The target is a STAS-like domain-containing protein from Ruminococcus, possibly a single domain of it.

Target sequence: MNENTTNIIVKDYINKTQAITTADAEIIFKVISSIFDKSENVKLDFSDLNLVLSCFLNRAVGDLYGKYSNDFIKEHLSFSNVTDSDAIILKNVVDRAKDYYKDEDKAKERLKEAFNDD

Starting nanobody (VHH), numbered sequentially along the chain: EVQLVESGGGLVQAGGSLRLSCAASGSIADSLFMRWYRQAPGKQRELVASIDLGGNTEYVDSVKGRFTISRDNAENTLYLQMNSLKPEDTAVYYCWDVDIGDDDGAYWGQGTQVTVSS

Predicted structure:
Amino acid sequence: MNENTTNIIVKDYINKTQAITTADAEIIFKVISSIFDKSENVKLDFSDLNLVLSCFLNRAVGDLYGKYSNDFIKEHLSFSNVTDSDAIILKNVVDRAKDYYKDEDKAKERLKEAFNDD
Amino acid sequence: EVQLVESGGGLVQAGGSLRLSCAASGSIADSLFMRWYRQAPGKQRELVASIDLGGNTEYVDSVKGRFTISRDNAENTLYLQMNSLKPEDTAVYYCWDVDIGDDDGAYWGQGTQVTVSS
């Protein structure tokens, strides 16, 4: 297992202290994805963010659950400097993303079953 | 919902050690964040230590090197090992799981009292 960990200080990548737009979230999503594609680790650092919205986190973090397994993300993604309020937002984003992509997997499985006639 | 019960507090001389336990009524394996907080009389509750889903830990500066947060997913228990205790560590210690949220005082339960004598 690769032990390299890249520390992503969110404010430095988006060049602002408010994590609110999907355009800024795209920057974070792409950097995380490029590191994950090498099976390396990311620590996402929330230092000095004074506002974090769920739409930002849905794109930056939630959408990762559409590209990588839950176990992969659990092993390769960590967080630092997350306030209590941002932790709750992040937890809700992650829970919704896991449910959304789990439902996609079940829909794909039903399609396979429908094509496998008796 | 998950119910959290703190134990292991007590009276200890400065320089001593204690291990706090937080027993969860359900699985903690997928908890995005679990944390220990403390509240001294007349002060606001403060974060002491945090552990995320991937095992990354963070500590308030005043306890770094002395306290260790850990969790045992098989036993659904969060721990705080407290070494080299100081009188200023005297407080009620509370366990927190992000799934429980940021409820005001009433949800935190009774906590466990730690008293460090000089």
């Amino acid at each position: 297992m690769n032990e390299n960990t890249t520390n992503i200080i969110v404010k430095d990548y988006i060049n602002k202290t408010q994590a609110i737009t999907t355009a800024d979230a795209e920057i974070i999503f792409k950097v995380i994805s490029s590191i994950f594609d090498k099976s390396e680790n990311v620590k996402l650092d929330f230092s000095d963010l004074n506002l974090v919205l769920s739409c930002f986190l849905n794109r930056a973090v939630g959408d990762l659950y559409g590209k990588y397994s839950n176990d992969f993300i659990k092993e390769h993604l960590s967080f630092s400097n997350v306030t209590d309020s941002d932790a709750i937002i992040l937890k809700n984003v992650v829970d919704r993303a896991k449910d959304y992509y789990k439902d996609e997997d079940k829909a794909k499985e039903r399609l396979k079953e429908a094509f496998n006639d008796d | 919902e998950v119910q959290l019960v703190e134990s292991g507090g007590g009276l200890v001389q400065a320089g001593g050690s204690l291990r706090l336990s937080c027993a969860a009524s359900g699985s903690i394996a997928d908890s995005l964040f679990m944390r220990w907080y403390r509240q001294a009389p007349g002060k606001q509750r403060e974060l002491v230590a945090s552990i995320d889903l991937g095992g990354n830990t963070e500590y308030v500066d005043s306890v770094k090197g002395r306290f260790t947060i850990s969790r045992d997913n098989a036993e659904n228990t969060l721990y705080l090992q407290m070494n080299s205790l100081k009188p200023e560590d005297t407080a009620v210690y509370y366990c927190w799981d992000v799934d429980i949220g940021d409820d005001d005082g009433a949800y935190w339960g009774q906590g466990t009292q730690v008293t460090v004598s000089s």

All structures and changes in binding described here are computed, not measured.

The p.Val98Trp/p.Asp99Ser variant's predicted affinity is far lower than the starting design's. Before substitution, Val98 in CDR3 rests against the target's helical Ala87, Ile88 and Lys91, while Asp99 forms a salt bridge with Lys91 but lies near the like-charged target Asp95. The variant has no reliable pose. Tryptophan may be too bulky here, though its effect cannot be separated from serine's.

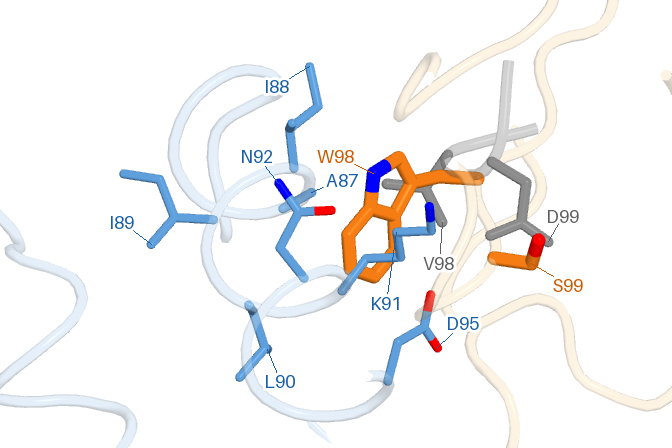
p.Val98Trp/p.Asp99Ser overlaid on the earlier pose near target Ala87, Ile88 and Lys91, with old side chains gray, new ones orange and target residues blue. The close-ups each come from a single predicted structure, whose polar contacts are dashed; the discussion ignores those that don't recur across predictions.

The p.Phe33Leu/p.Val98Glu variant, built from the starting design, is predicted to be much the weaker binder. Phe33 in CDR1 fills a hydrophobic patch formed by target Phe79, Val82, Ala87 and Leu90. Leucine offers less surface, and glutamate brings a charge to valine's largely nonpolar site. Either could explain why no dependable complex emerges.

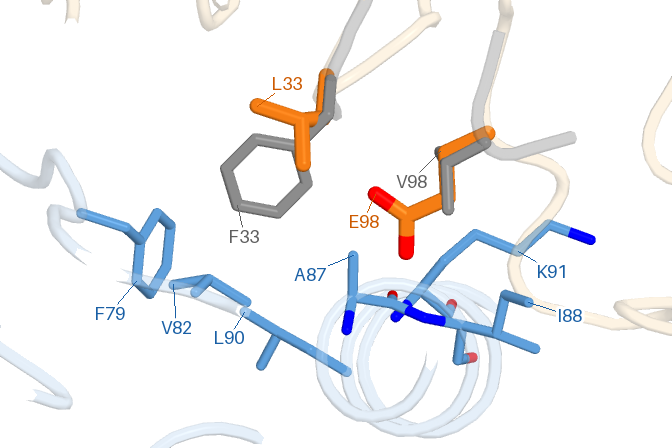
p.Phe33Leu/p.Val98Glu overlaid on the earlier pose, with target Phe79, Val82, Ala87 and Ile88.

In the predictions, p.Phe33Ala/p.Asp99Gly appears highly detrimental to binding. Alanine would leave the target's hydrophobic patch mostly uncovered, and glycine removes a side chain while making CDR3 more flexible. The binder's position is uncertain, so these remain inferences.

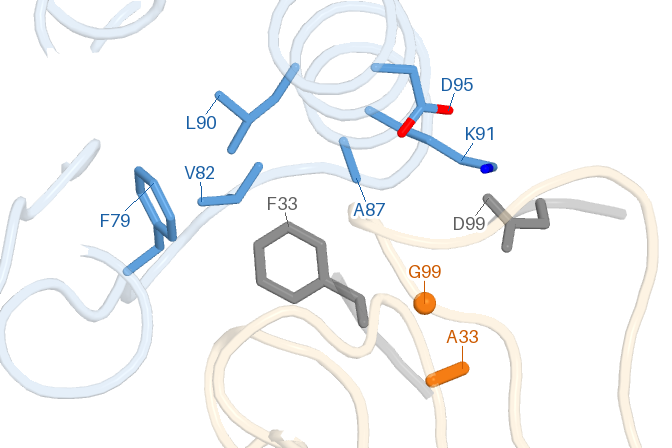
p.Phe33Ala/p.Asp99Gly with target Phe79, Val82, Leu90 and Lys91.

p.Phe33Met/p.Asp99Ser makes predicted binding far weaker. Met33 keeps hold of target Val82 but loses Phe79, Ala87 and Leu90, and Ser99 only grazes target Lys91. A flexible hydrophobic chain seems a poor stand-in for the broad, rigid ring, although the serine may also contribute.

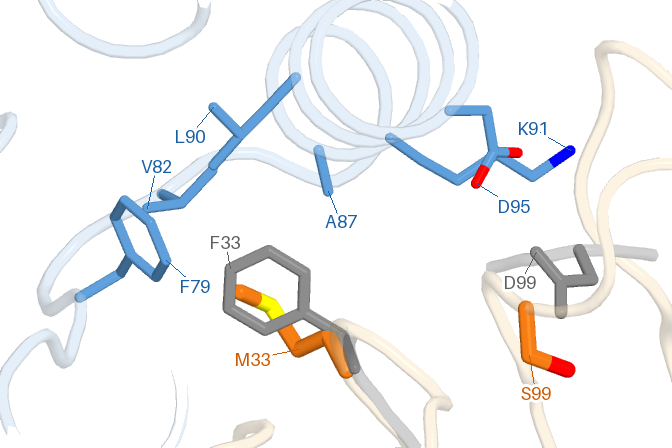
p.Phe33Met/p.Asp99Ser with target Val82, Ala87, Leu90 and Lys91.

With p.Asp30Ser/p.Phe33Ile, computed affinity is far below that of the best design so far, still the starting one. Asp30 in CDR1 only brushes target Lys74, so the more obvious suspect is isoleucine, which branches near the backbone and lacks phenylalanine's reach. There is no trustworthy pose to confirm this.

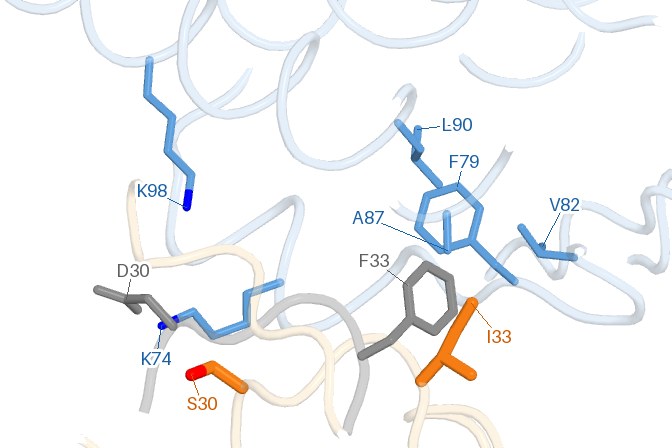
p.Asp30Ser/p.Phe33Ile with target Lys74, Phe79, Val82 and Leu90.

The p.Glu58Asp/p.Trp96Phe variant is modelled as a much weaker binder than its parent. Glu58 in CDR2 lies against target Ser80 and hydrogen-bonds to the backbone of Asn81, while Trp96 in CDR3 rests on target Asp84. Both replacements are similar in chemistry but smaller, and may fall short of these partners. The binding geometry is left unresolved.

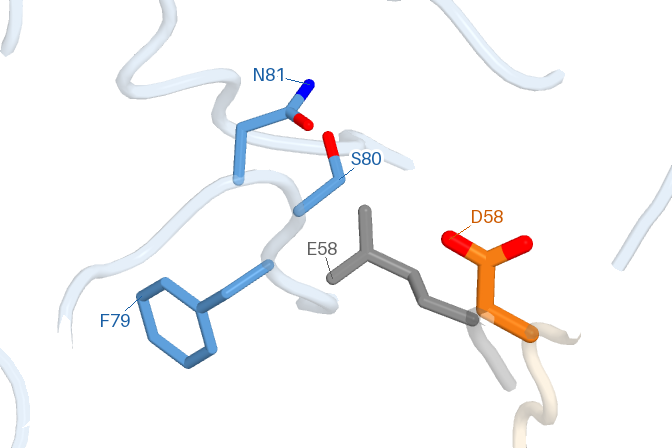
p.Glu58Asp with target Phe79, Ser80 and Asn81.

p.Phe33Trp/p.Asp99Asn appears strongly unfavorable for predicted binding, and the variant cannot be placed with confidence. Tryptophan stays aromatic but may be too large for the patch around target Val82 and Leu90. Asparagine keeps aspartate's shape while removing both its attraction to target Lys91 and its repulsion from Asp95.

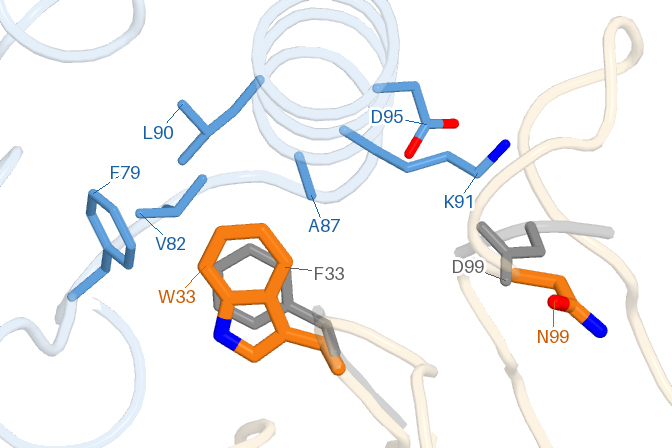
p.Phe33Trp/p.Asp99Asn with target Val82, Leu90, Lys91 and Asp95.

p.Leu32Ile/p.Phe33Tyr greatly weakens computed binding. Leu32 in CDR1 nestles against target Leu90 and Lys91, and isoleucine shifts its branch point. Tyrosine adds a hydroxyl that may find no partner in the hydrophobic patch. That such modest changes leave no reliable pose suggests a close fit here.

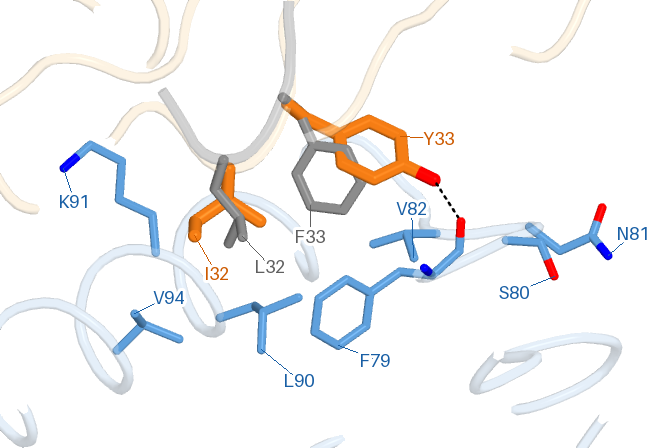
p.Leu32Ile/p.Phe33Tyr with target Phe79, Val82, Leu90 and Lys91.

The p.Asp30Ser/p.Gly101Glu variant's affinity is predicted to be far lower than that of the best design so far. Ser30 gives up the faint contact with target Lys74, and position 101 in CDR3 has no lasting contact as either glycine or glutamate. Nearby, binder Val98 loses target Ala87, and binder Asp99 no longer lies against Lys91 or near Asp95. Replacing glycine may reshape the loop, but the direct contacts do not explain so large a drop.

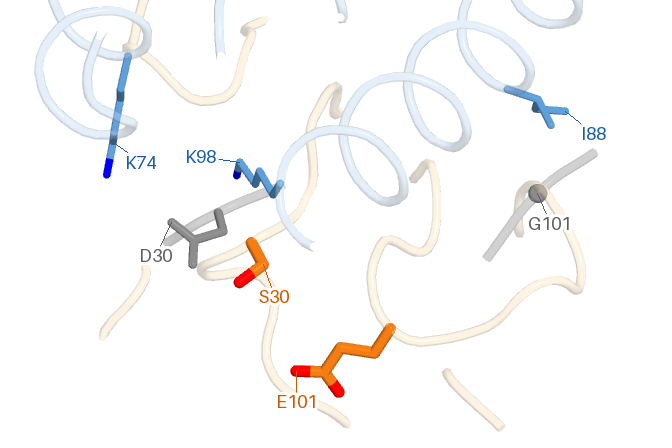
p.Asp30Ser/p.Gly101Glu with target Lys74, Ile88 and Lys98.

The p.Phe33Met/p.Leu53Lys variant, again built from the starting design, is expected to bind far more weakly. Leu53 in CDR2 leans on target Lys74, so a lysine there could set two positive charges side by side. The Phe33 ring is also gone, and no credible pose is available to apportion the loss.

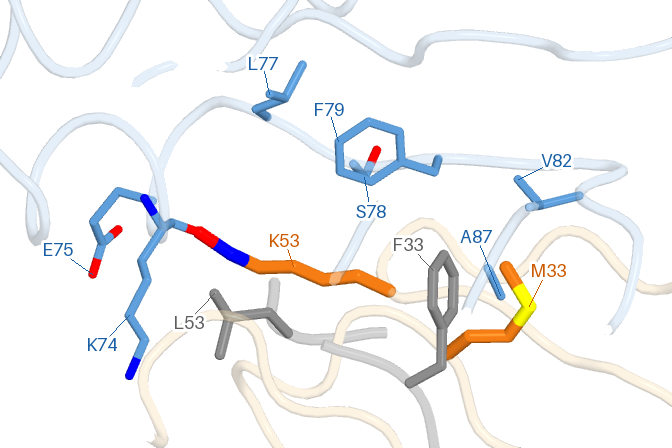
p.Phe33Met/p.Leu53Lys with target Lys74, Phe79, Val82 and Ala87.

p.Ala29Asp/p.Phe33Leu appears very harmful to modelled binding. The backbone of Ala29 in CDR1 hydrogen-bonds to target Lys74, whereas Asp29 hardly reaches that lysine despite its complementary charge. Leu33 merely skims target Ala87, losing the rest of the patch. Both positions thus give up contacts.

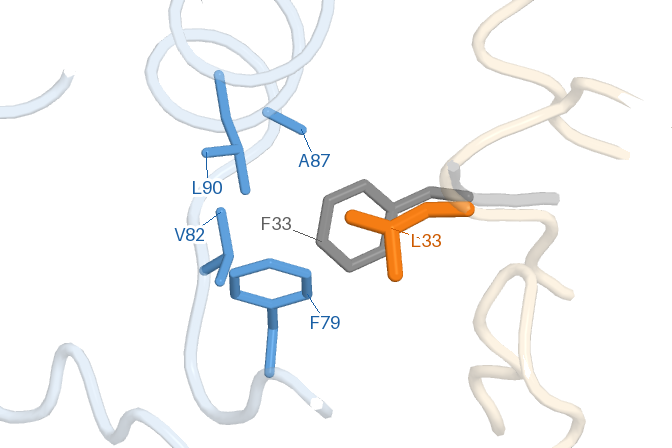
p.Phe33Leu with target Phe79, Val82, Ala87 and Leu90.

p.Asp52Gln/p.Val98Ala makes predicted binding weaker, though less drastically than the preceding variants. In CDR2, Gln52 retains aspartate's hydrogen bond to the backbone of target Phe79, but rests on Phe79 instead of Ser78. Ala98 keeps target Lys91 and loses Ala87 and Ile88. The lost nonpolar contact, with nothing to replace it, may account for part of the decline.

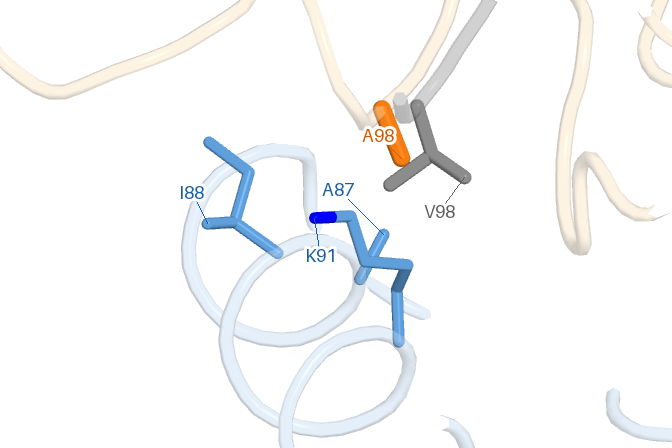
p.Val98Ala with target Ala87, Ile88 and Lys91.

For p.Leu32Tyr/p.Gly101Met, computed affinity is much lower than that of the best design so far. Tyrosine may crowd the spot leucine occupies beside target Leu90 and Lys91, and methionine could restrict a CDR3 conformation that glycine allows. With the pose undetermined, neither idea can be checked.

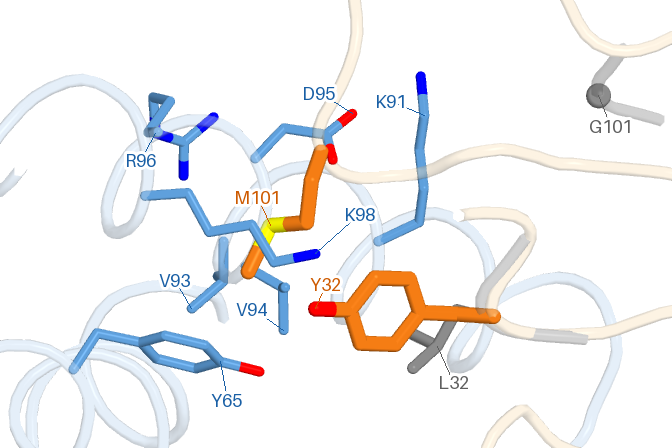
p.Leu32Tyr/p.Gly101Met overlaid on the earlier pose, with target Lys91, Val94, Asp95 and Lys98.

The p.Leu32Phe/p.Phe33Tyr variant is predicted to be by far a weaker binder than its parent. It brings a larger side chain to target Leu90 and Lys91 and a hydroxyl to the adjacent hydrophobic patch. No convincing complex results, which again suggests that this stretch of CDR1 needs a particular shape as well as hydrophobicity.

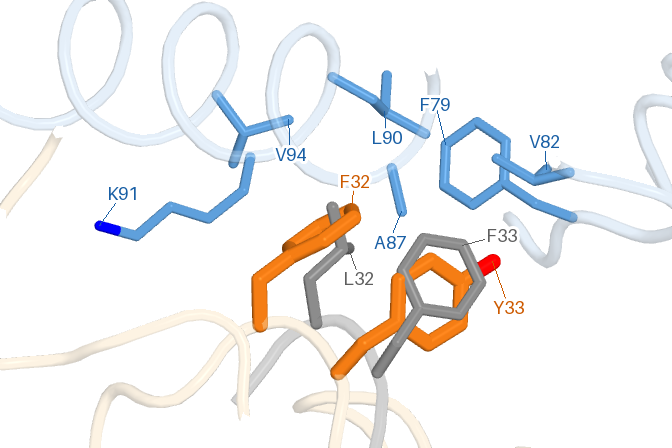
p.Leu32Phe/p.Phe33Tyr with target Phe79, Val82, Leu90 and Lys91.

p.Asn56Asp/p.Glu58Leu appears severely detrimental in the predictions, with no well-defined pose. Asn56 in CDR2 touches target Ser78 and hydrogen-bonds to the backbone of Phe79. Aspartate lacks asparagine's donor group, and leucine's side chain cannot hydrogen-bond to the target's Asn81 backbone as glutamate's can. Polar pairing along this strand and loop probably suffers.

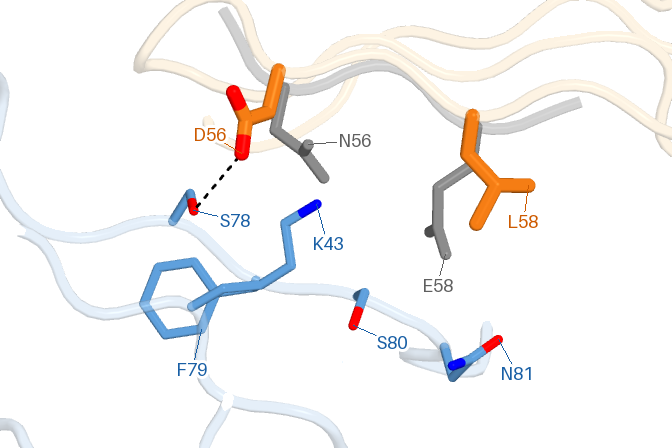
p.Asn56Asp/p.Glu58Leu with target Ser78, Phe79, Ser80 and Asn81.

p.Arg35Lys/p.Val98Tyr makes expected binding much weaker. Arg35 in CDR1 both hydrogen-bonds to the backbone of target Val82 and forms a salt bridge with Asp84. Lysine keeps the charge but may not span both partners, and tyrosine may be too large for valine's place on the target helix. The variant's orientation is too uncertain to tell.

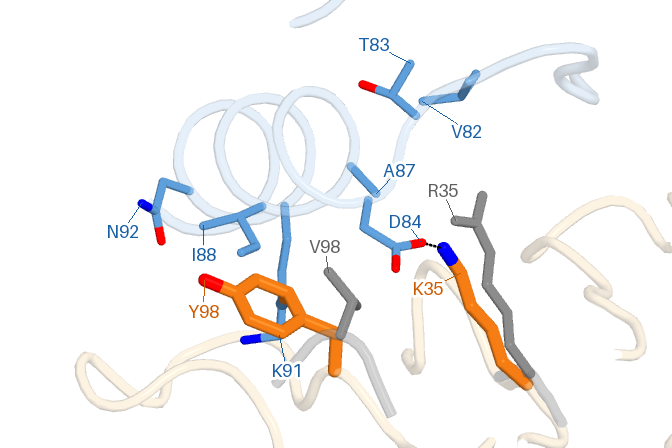
p.Arg35Lys/p.Val98Tyr with target Val82, Asp84, Ala87 and Ile88.

The p.Leu32Asp/p.Phe33Leu variant has far lower predicted affinity than the best design so far. Aspartate might pair with target Lys91, but it would sacrifice leucine's nonpolar contact with Leu90 just as Leu33 reduces coverage of the neighboring patch. The modelling settles on no clear binding mode.

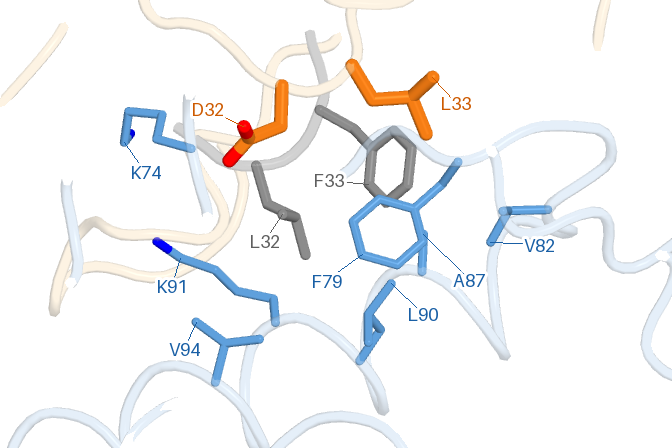
p.Leu32Asp/p.Phe33Leu with target Phe79, Val82, Leu90 and Lys91.

The p.Asp99Lys/p.Asp104Glu variant, built from the starting design, is predicted to be the stronger binder and becomes the best design so far. Lys99 gives up the salt bridge with target Lys91 and only lightly touches Lys91 and Asp95, but the like-charge pairing with Asp95 is gone. Glu104, also in CDR3, just reaches Lys91, where aspartate had no stable contact.

The larger changes lie around them. Binder Ile100 now lies against target Lys91 and Val94, and the backbone of binder Gly101 hydrogen-bonds to Asp95, while binder Val98 lets go of Ala87 and Ile88. CDR3 seems to resettle along the helix, perhaps helped by relief of the repulsion, though neither substitution can be credited alone.

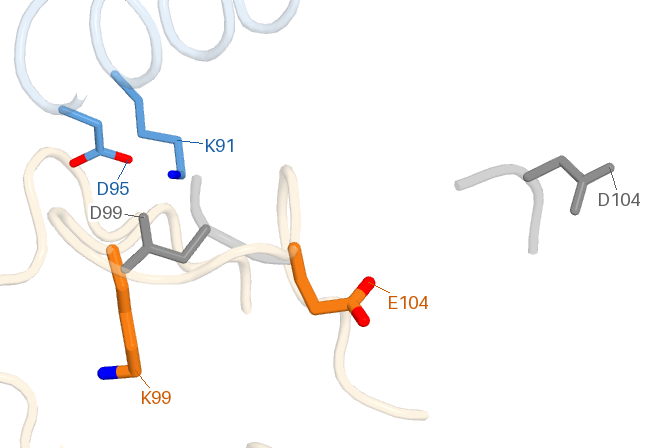
p.Asp99Lys/p.Asp104Glu with target Lys91 and Asp95.

Added to that design, p.Gly54Ala/p.Gly105Pro appears beneficial to predicted binding and is kept. In CDR2, Gly54 only skirts target Lys74, whereas Ala54 sits against Ser78. In CDR3, Gly105 scarcely meets target Lys91, whereas Pro105 rests on Ile88, which binder Val98 had vacated. Both add nonpolar surface and may stiffen their loops, and their separate contributions are unknown.

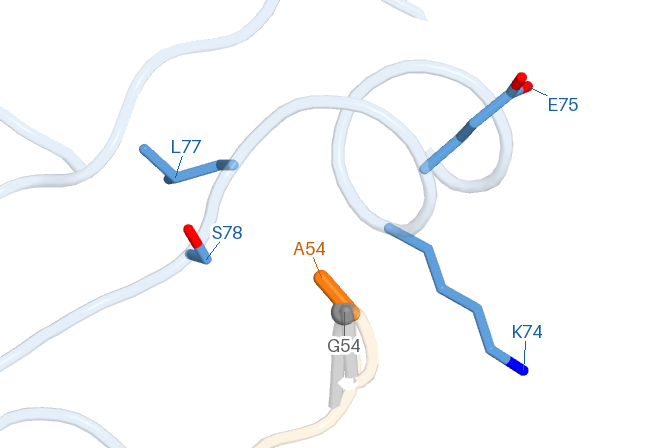
p.Gly54Ala with target Lys74, Leu77 and Ser78.

The best design overall carries p.Gly54Ala/p.Asp99Lys/p.Asp104Glu/p.Gly105Pro. It is predicted to bind more strongly than the starting design, with a confidently modelled interface.

Final sequence: EVQLVESGGGLVQAGGSLRLSCAASGSIADSLFMRWYRQAPGKQRELVASIDLAGNTEYVDSVKGRFTISRDNAENTLYLQMNSLKPEDTAVYYCWDVKIGDDEPAYWGQGTQVTVSS

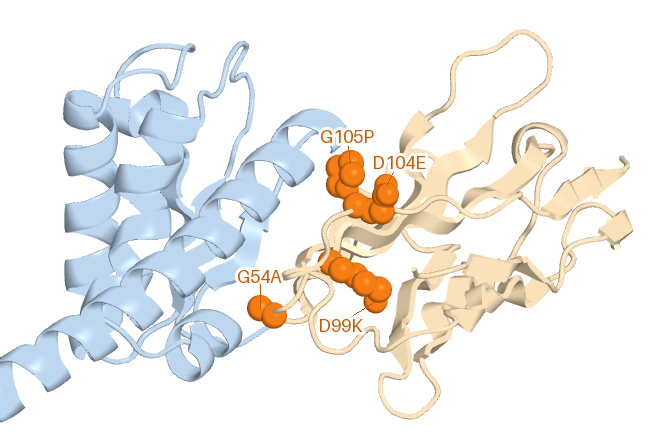
The final complex, with the target pale blue, the binder pale orange and side chains that differ from the start as orange spheres.

The predictions favor phenylalanine at binder position 33, covering target Phe79, Val82, Ala87 and Leu90, with leucine at 32 against Leu90 and Lys91. Every variant replacing either fares far worse, although each also carries a second substitution.

Along the target's strand and loop, they favor polar residues that engage the backbone: binder Asp52 and Asn56 for Phe79, Glu58 for Asn81 and Arg35 for Val82. A small alanine at 54 adds contact with target Ser78. In the final model, target Lys74 is held by the binder's Ala29 backbone, Leu53 and a salt bridge from Asp30. Target Asp84 pairs with the binder's framework Arg45, in place of Arg35, and lies against Trp96.

On the target helix, the favored CDR3 supplies nonpolar contacts from Val98 to Lys91, from Ile100 to Lys91, Val94 and Lys98, and from Pro105 to Ile88. Its backbone hydrogen-bonds to Lys91 through Lys99 and Asp102, and to Asp95 through Gly101. Lysine at 99 together with glutamate at 104 is preferred to the original aspartates, so the starting salt bridge to Lys91 is dispensable in that setting.

As far as paired substitutions can show, the predictions argue against resizing binder residues 32 and 33, placing bulky or acidic side chains at 98, replacing Gly101, and shortening or removing the polar groups that meet the target's backbone.